# Shaping a minibinder for the ribonuclease VapC

The target is VapC, a bacterial ribonuclease. Its binding site is a mostly helical surface that mixes hydrophobic and polar side chains, and the binder is a 63-residue miniprotein.

Target sequence: MKYMLDTNICVYLIKKKPENVLINLHSNMGDSVAISAITLAELIHGVEASAYPQKNALALNQFLSIVDILPFDDEAAAEYGKICATLRRRGTPIGAMDMLIAAHAKAKGLIIVTNNVREFERIEGLGLENWVSA

Starting binder: DKRKRAVRALLRVAGLDPSDEKEIEELMDNYIKTDKHIRKVLILVGRTFGKEEELKELIEEFR

Backbone model:
Amino acid sequence: MKYMLDTNICVYLIKKKPENVLINLHSNMGDSVAISAITLAELIHGVEASAYPQKNALALNQFLSIVDILPFDDEAAAEYGKICATLRRRGTPIGAMDMLIAAHAKAKGLIIVTNNVREFERIEGLGLENWVSA
Amino acid sequence: DKRKRAVRALLRVAGLDPSDEKEIEELMDNYIKTDKHIRKVLILVGRTFGKEEELKELIEEFR
Repeated sequence: MKYMLDTNICVYLIKKKPENVLINLHSNMGDSVAISAITLAELIHGVEASAYPQKNALALNQFLSIVDILPFDDEAAAEYGKICATLRRRGTPIGAMDMLIAAHAKAKGLIIVTNNVREFERIEGLGLENWVSA
Repeated sequence: DKRKRAVRALLRVAGLDPSDEKEIEELMDNYIKTDKHIRKVLILVGRTFGKEEELKELIEEFR
């Protein structure tokens, strides 16, 4: 396990289906890529709120077949408390869901994959990659 | 073949038209093509729509 995808990257992969990224995920990285249960909750909400929830549920479940889903546990919660307190003291808050996902990745020693590097780079000791712009 | 039967079953349990050839081809062109991944999709979709028993025999074809 090496990577945790943020929610926005997951939405991009599901909707745009970028061939090069999906081939690499399917063939070479399928056992090394995860999402947080926090991301799963956001994706399911998006499906349920969508114009075509049945069709979008099919697309989501196809995507879920190539990633691992990690439960948000007490170790992730401990990292969240530290990160949240540090960012608030600095006056540089980030979105609550992004903070939970970042804490989860940090607790598991995973690299966050995101196209919103500016938000996550505020968190010390967190590896970041952008698979969209790279 | 069994991939196409799986795609039709996915459409049916999701409440979509299992004879919609455009949707069938769209699902067949997706990045999920190995028996391992098709099996996972059948399990996940069956759970999502509460149709696990309906898909049980088909799931066993994808080992």

At the start, the binder's third helix lies along the target from Gln54 to Ile66. The binder's Ala14 and Leu16 meet the Gln54 end, its Glu23 and Glu26 pair with target Lys55, and its loop residues 30 to 32 gather around target Gln62.

All structures and effects on binding here are computed, from a model's assessment of the predicted interface, and none is measured. Each design makes one replacement in the current lead, the best binder so far, which is initially the starting sequence.

## Design 1: V41M

Problem. What happens when Val41, in the binder's third helix, becomes a longer, flexible methionine?

Solution. Computed binding goes down. Met41 keeps valine's contact with target Gln62 and also reaches target Leu58, but binder Ala14 loses its own contact with Leu58. Binder Lys40 shifts its hydrogen bond from the target backbone at Ser65 to Leu64. The extra length may simply displace existing interactions.

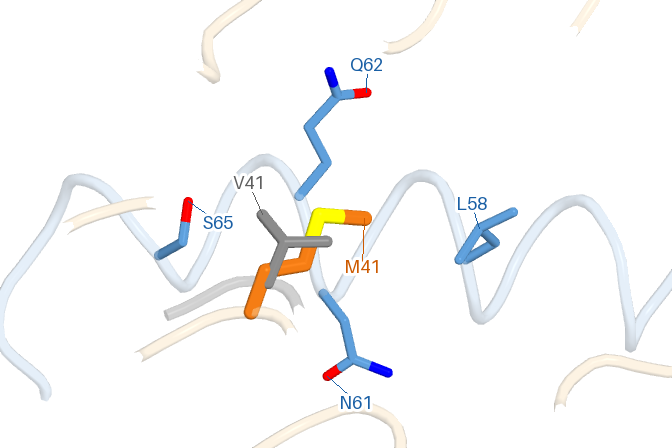
V41M with target Leu58, Asn61, Gln62 and Ser65, showing the old side chain in gray, the new one in orange and target residues in blue. Here and below, any dashes link polar atoms that lie close in one sampled model; some don't hold up in repeat predictions, and the text doesn't count them.

## Design 2: V41T

Problem. How does threonine, similar in shape but bearing a hydroxyl, fare in place of binder Val41?

Solution. It scores far above the starting binder, and V41T is carried forward in the current lead. Thr41 still rests against target Gln62 and adds a hydrogen bond to target Ser65. Binder Leu27 now engages target Leu58 and Gln62, and binder Glu23 lies against target Lys55, although binder Lys40 loses its bond to the Ser65 backbone. Threonine seems to preserve valine's fit while answering a polar neighbor.

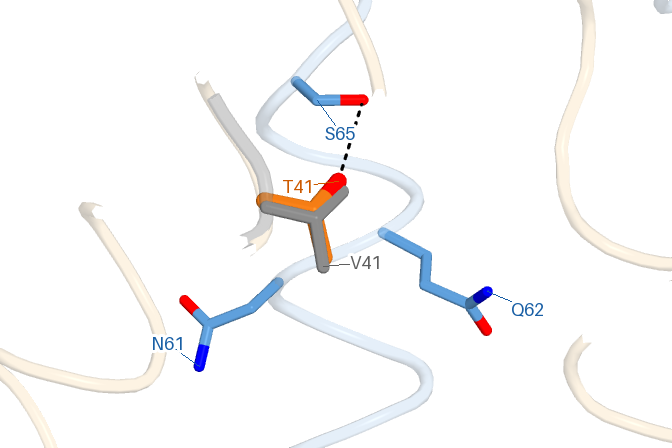
V41T beside target Asn61, Gln62 and Ser65.

## Design 3: H37Q

Problem. His37 sits one turn earlier in the same binder helix. What does glutamine do there?

Solution. The replacement is predicted to be very damaging. Histidine touches target Ser65 and Ile66, whereas glutamine keeps only Ile66. A new backbone hydrogen bond from binder Ala14 to target Gln54 does not compensate. The flat ring probably covers this patch better than a flexible amide.

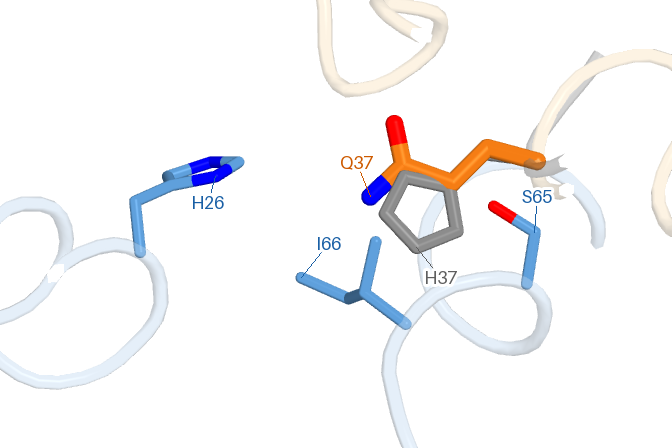
H37Q with target His26, Ser65 and Ile66.

## Design 4: N30D

Problem. What follows when the binder's loop residue Asn30 becomes a negatively charged aspartate?

Solution. The calculation disfavors it. Asp30 forms a salt bridge with target Lys16 and still touches target Gln62, but asparagine's hydrogen bond to Gln62 disappears, as does binder Lys40's bond to the backbone of target Leu64. Aspartate's side chain cannot donate a hydrogen bond, which may matter more here than pairing charges.

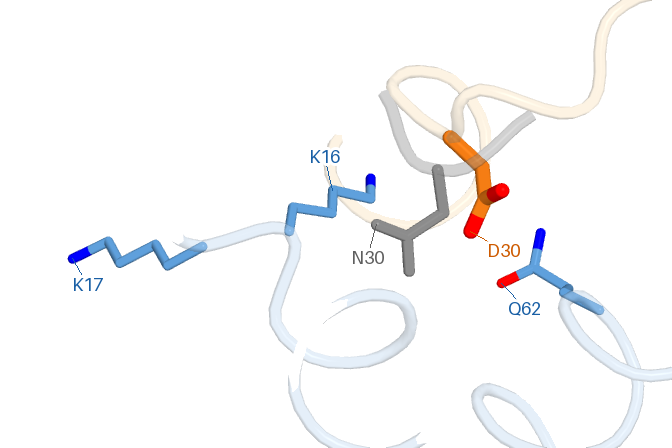
N30D near target Lys16, Lys17 and Gln62.

## Design 5: L44A

Problem. How does the design respond when Leu44, in the binder's third helix, is shortened to alanine?

Solution. It scores below the current lead. Leucine spans target Asn61 and Leu64, while alanine reaches only Asn61. Binder Lys40 also loses its hydrogen bonds to the target backbone at Leu64 and Val67. Binder Ile32 picks up target Met29, but the lost hydrophobic cover and bonding apparently weigh more.

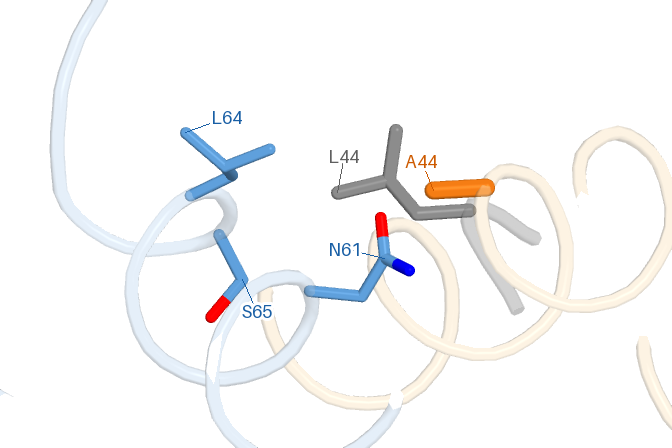
L44A facing target Asn61, Leu64 and Ser65.

## Design 6: T41S

Problem. Serine is threonine without the methyl group. What is its effect at binder position 41?

Solution. Computed binding drops sharply. Ser41 hydrogen-bonds to target Gln62, giving up threonine's snug contact there and its bond to target Ser65. Farther off, binder Leu16 leaves target Gln54, and binder Glu23 and Glu26 lose interactions with target Lys55. The methyl may both fill space and aim the hydroxyl.

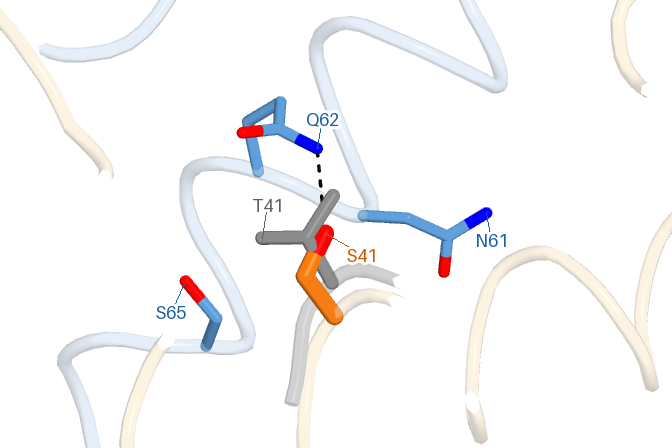
T41S with target Asn61, Gln62 and Ser65.

## Design 7: H37S

Problem. What if binder His37 becomes a small, polar serine?

Solution. This is expected to hurt. The ring's contacts with target Ser65 and Ile66 give way to a hydrogen bond from the binder backbone to Ser65, and binder Ala14 gains a backbone bond to target Gln54. Keeping some link to Ser65 may explain why serine costs less than glutamine.

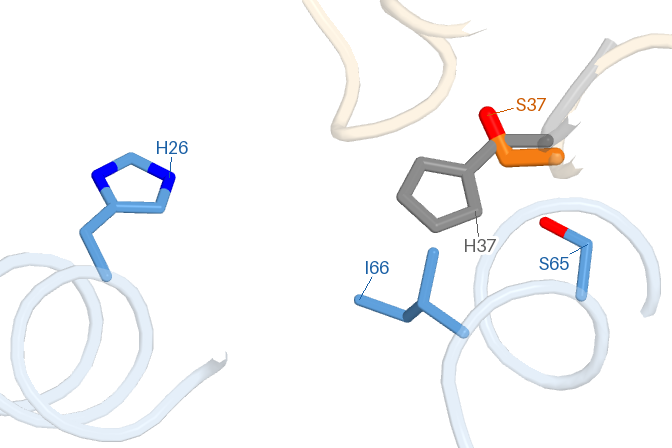
H37S beside target His26, Ser65 and Ile66.

## Design 8: L16F

Problem. Leu16 lies in the loop after the binder's first helix. How does a larger, aromatic phenylalanine compare?

Solution. It is strongly disfavored by the calculation. Leucine lies against target Gln54 and Lys55, while phenylalanine shifts to Lys55 and Leu58. Binder Glu23 and Glu26 lose their salt bridges to Lys55, suggesting that the ring disturbs how this lysine meets its partners.

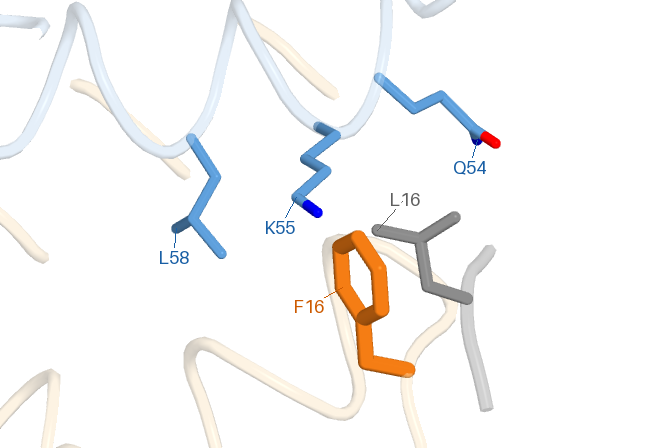
L16F with target Gln54, Lys55 and Leu58.

## Design 9: T41I

Problem. What does isoleucine, branched like threonine but hydrophobic, do at binder position 41?

Solution. The design scores far below the current lead. Ile41 touches target Gln62 and Ser65 but cannot supply threonine's hydrogen bond. Binder Asn30 also lets go of Gln62, and binder Leu27 of target Leu58. Branching alone appears insufficient on this polar patch.

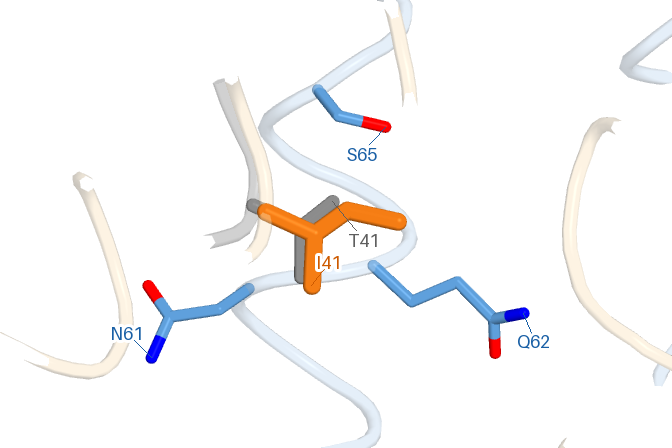
T41I near target Asn61, Gln62 and Ser65.

## Design 10: T41N

Problem. How does a polar amide fare when asparagine replaces binder Thr41?

Solution. It is expected to hurt badly. Asn41 stays against target Gln62 but makes no hydrogen bond to target Ser65. Binder Tyr31 and His37 lose touch with Gln62 and Ser65, respectively. Polarity seems useful only with suitable reach and geometry.

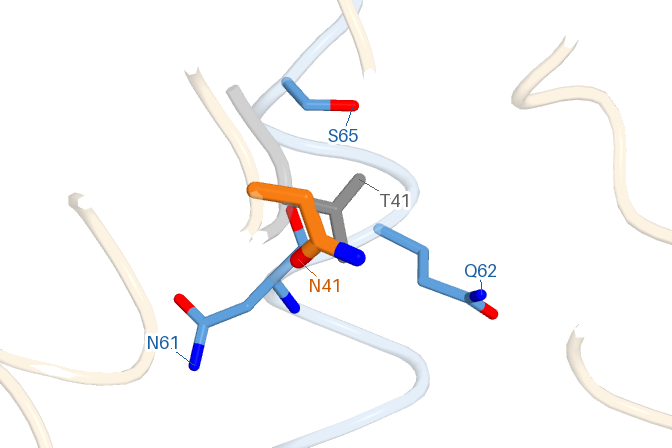
T41N facing target Asn61, Gln62 and Ser65.

## Design 11: T48H

Problem. Farther along the binder's third helix, Thr48 becomes histidine. What is the result?

Solution. The replacement is predicted to be advantageous, and T48H joins V41T in the current lead. Threonine hydrogen-bonds to target Asn61, whereas histidine bonds to target Glu48 and leans on target Ala57. Binder Tyr31 loses contact with target Gln62. The longer side chain plausibly helps by reaching an acidic partner while covering a small hydrophobic spot.

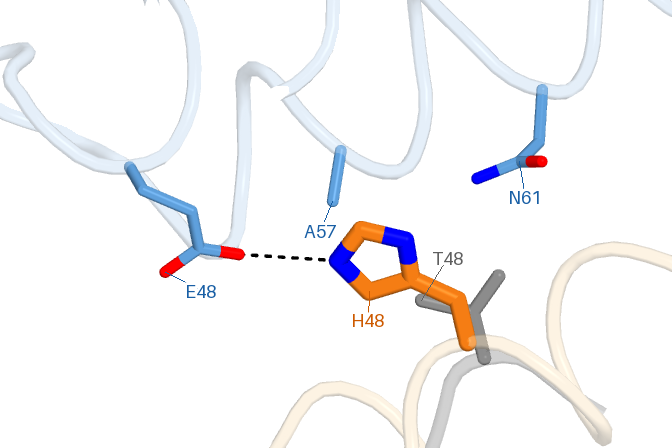
T48H with target Glu48, Ala57 and Asn61.

## Design 12: T41I

Problem. With His48 now in the binder, how does isoleucine fare at position 41?

Solution. Computed binding again falls steeply. Ile41 contacts target Gln62 and Ser65 without threonine's hydrogen bond, and binder Asn30 again loses Gln62. Binder Tyr31 trades target Leu22 for Gln62. The preference for threonine holds with either residue at binder position 48.

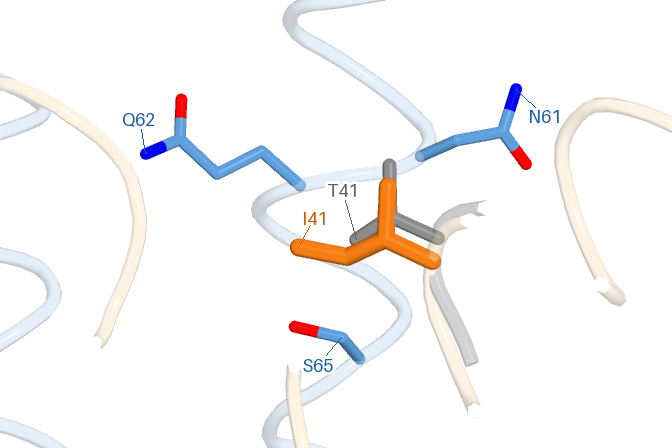
T41I among target Asn61, Gln62 and Ser65.

## Design 13: L16E

Problem. What happens when binder Leu16 becomes an acidic glutamate?

Solution. The calculation strongly disfavors it. Where leucine sits against target Gln54 and Lys55, glutamate only grazes them and Leu58. It forms no salt bridge with Lys55, and binder Glu26 loses its own. Binder Ile32 and His37 also lose contacts, though Asn30 and Tyr31 gain some. Despite the nearby positive charge, this position seems to need nonpolar bulk.

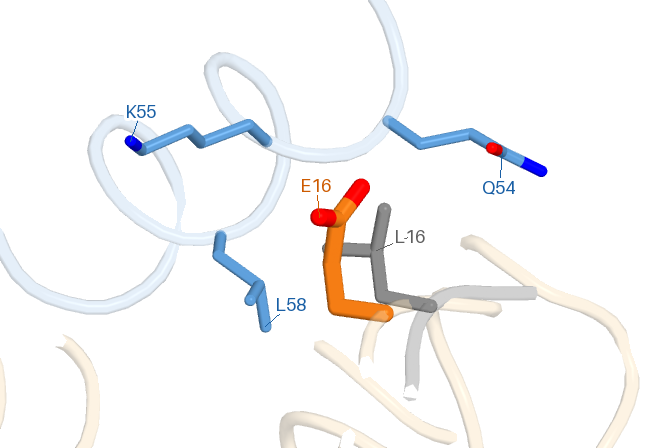
L16E beside target Gln54, Lys55 and Leu58.

## Design 14: L10K

Problem. What is the effect of replacing Leu10, in the binder's first helix, with lysine?

Solution. It is predicted to be highly damaging. Leu10 only brushes target Leu58, and the lysine variant cannot be placed reliably on the target, so contacts do not explain the result. One possibility is that leucine supports the binder's own fold, which a charge would unsettle.

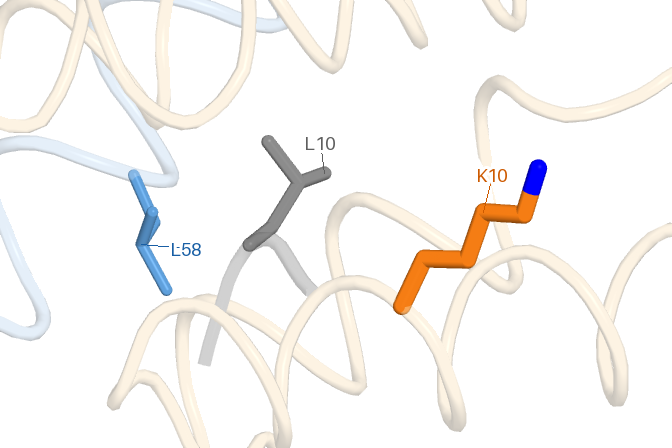
L10K overlaid on the earlier design's pose, with target Leu58.

## Design 15: I38F

Problem. How does phenylalanine compare with Ile38 in the binder's third helix?

Solution. It is predicted to be tolerated, scoring about level with the current lead, and is not carried forward. Neither side chain makes lasting contact with the target, which probably explains the indifference.

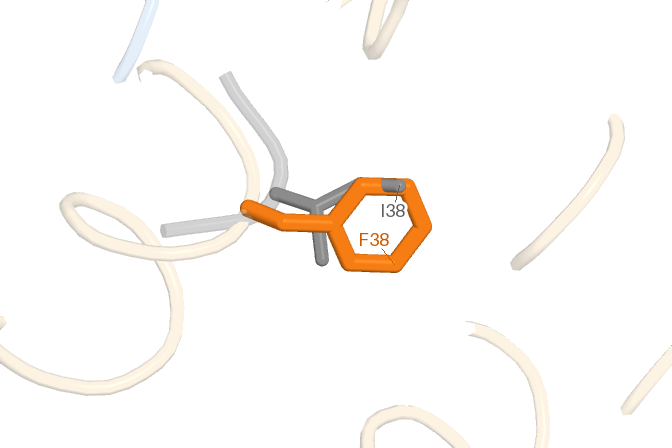
I38F, with no target residue near enough to draw.

## Design 16: L16T

Problem. What does the smaller, branched threonine do in place of binder Leu16?

Solution. Computed binding goes down. Leucine's contacts with target Gln54 and Lys55 give way to glancing ones with Gln54 and Leu58, although binder Tyr31 regains target Gln62. Threonine is probably too short to fill the space.

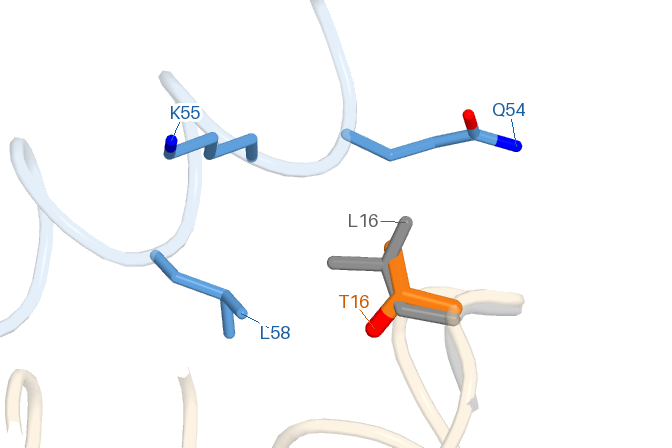
L16T near target Gln54, Lys55 and Leu58.

## Design 17: L16S

Problem. How does serine fare at the same binder position?

Solution. It scores far below the current lead. Ser16 has no consistent contact with the target. Binder Glu26 loses its salt bridge to target Lys55, binder Ile32 leaves target Ile66, and binder His48 loses its bond to target Glu48. Vacating leucine's space may loosen the wider interface.

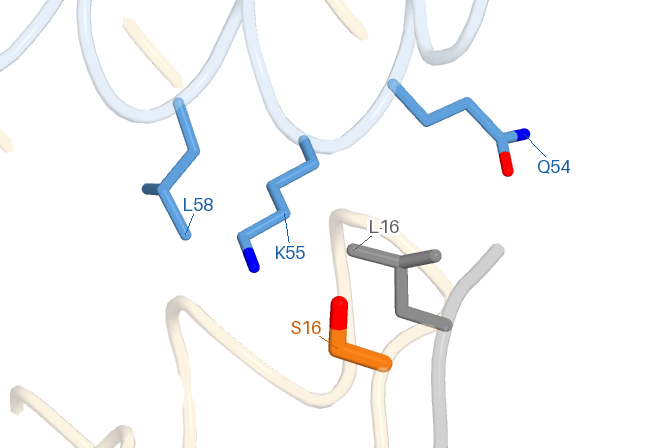
L16S with target Gln54, Lys55 and Leu58.

## Design 18: L16A

Problem. Alanine is small but nonpolar. What happens when it replaces binder Leu16?

Solution. This is expected to hurt greatly. Ala16 falls short of target Gln54 and Lys55, and binder Glu26 again loses its salt bridge to Lys55. That bridge disappears with every replacement tried here except threonine, which may account for threonine's milder penalty.

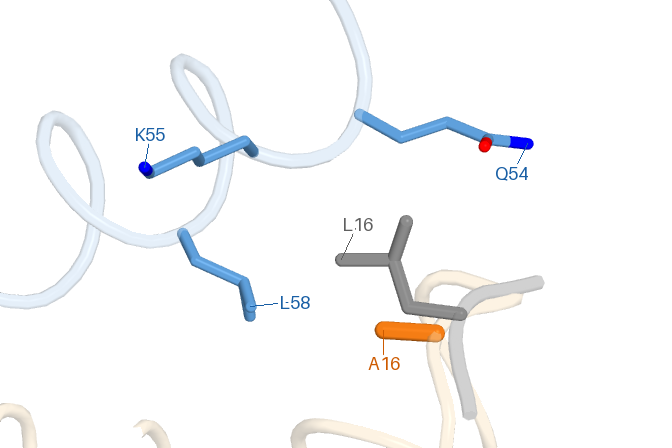
L16A facing target Gln54, Lys55 and Leu58.

## Design 19: F49W

Problem. What follows when Phe49, in the binder's third helix, grows into tryptophan?

Solution. The design is disfavored by the calculation. Phenylalanine covers target Gln54 and Ala57, whereas tryptophan moves to Ala57 and Leu58. Binder His48 loses its bond to target Glu48, and binder His37 exchanges target Ser65 for Met29. The larger ring may nudge the helix out of position.

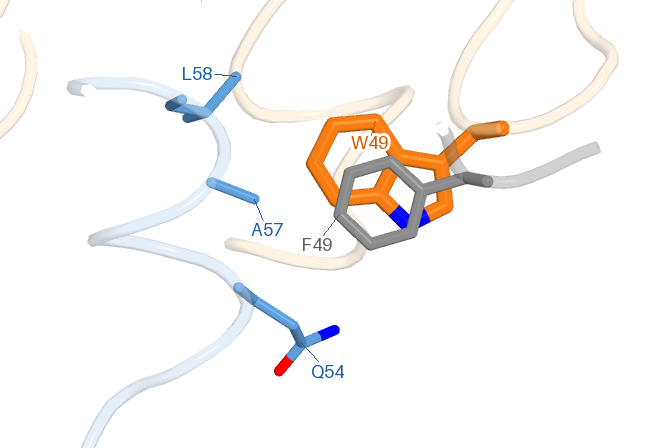
F49W with target Gln54, Ala57 and Leu58.

## What this target wants

The best design carries V41T and T48H. It scores far above the starting binder, and its interface is predicted with confidence.

Final binder: DKRKRAVRALLRVAGLDPSDEKEIEELMDNYIKTDKHIRKTLILVGRHFGKEEELKELIEEFR

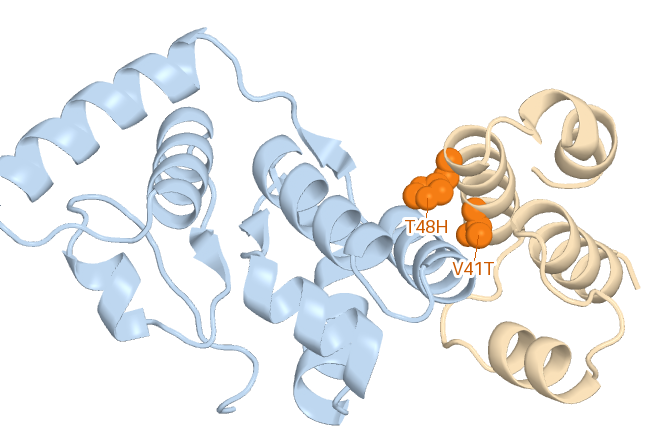
The final complex, with the target in pale blue, the binder in pale orange and the V41T and T48H side chains as orange spheres.

The predictions favor a third helix that places polar groups precisely. Binder position 41 is best served by threonine, whose compact branch meets target Gln62 while its hydroxyl bonds to target Ser65. Histidine is preferred at binder position 48, reaching target Glu48 and Ala57, and at position 37, covering target Ser65 and Ile66. In the preceding binder loop, neutral Asn30 is favored over aspartate beside target Gln62.

The calculations also prefer closely sized hydrophobic side chains: binder Leu16 against target Gln54 and Lys55, binder Leu44 across target Asn61 and Leu64, and binder Phe49 over target Gln54 and Ala57. On the binder, they argue against shrinking positions 16 or 44, enlarging 16 or 49, putting glutamate at 16 or lysine at 10, and disturbing the salt bridges from Glu23 and Glu26 to target Lys55.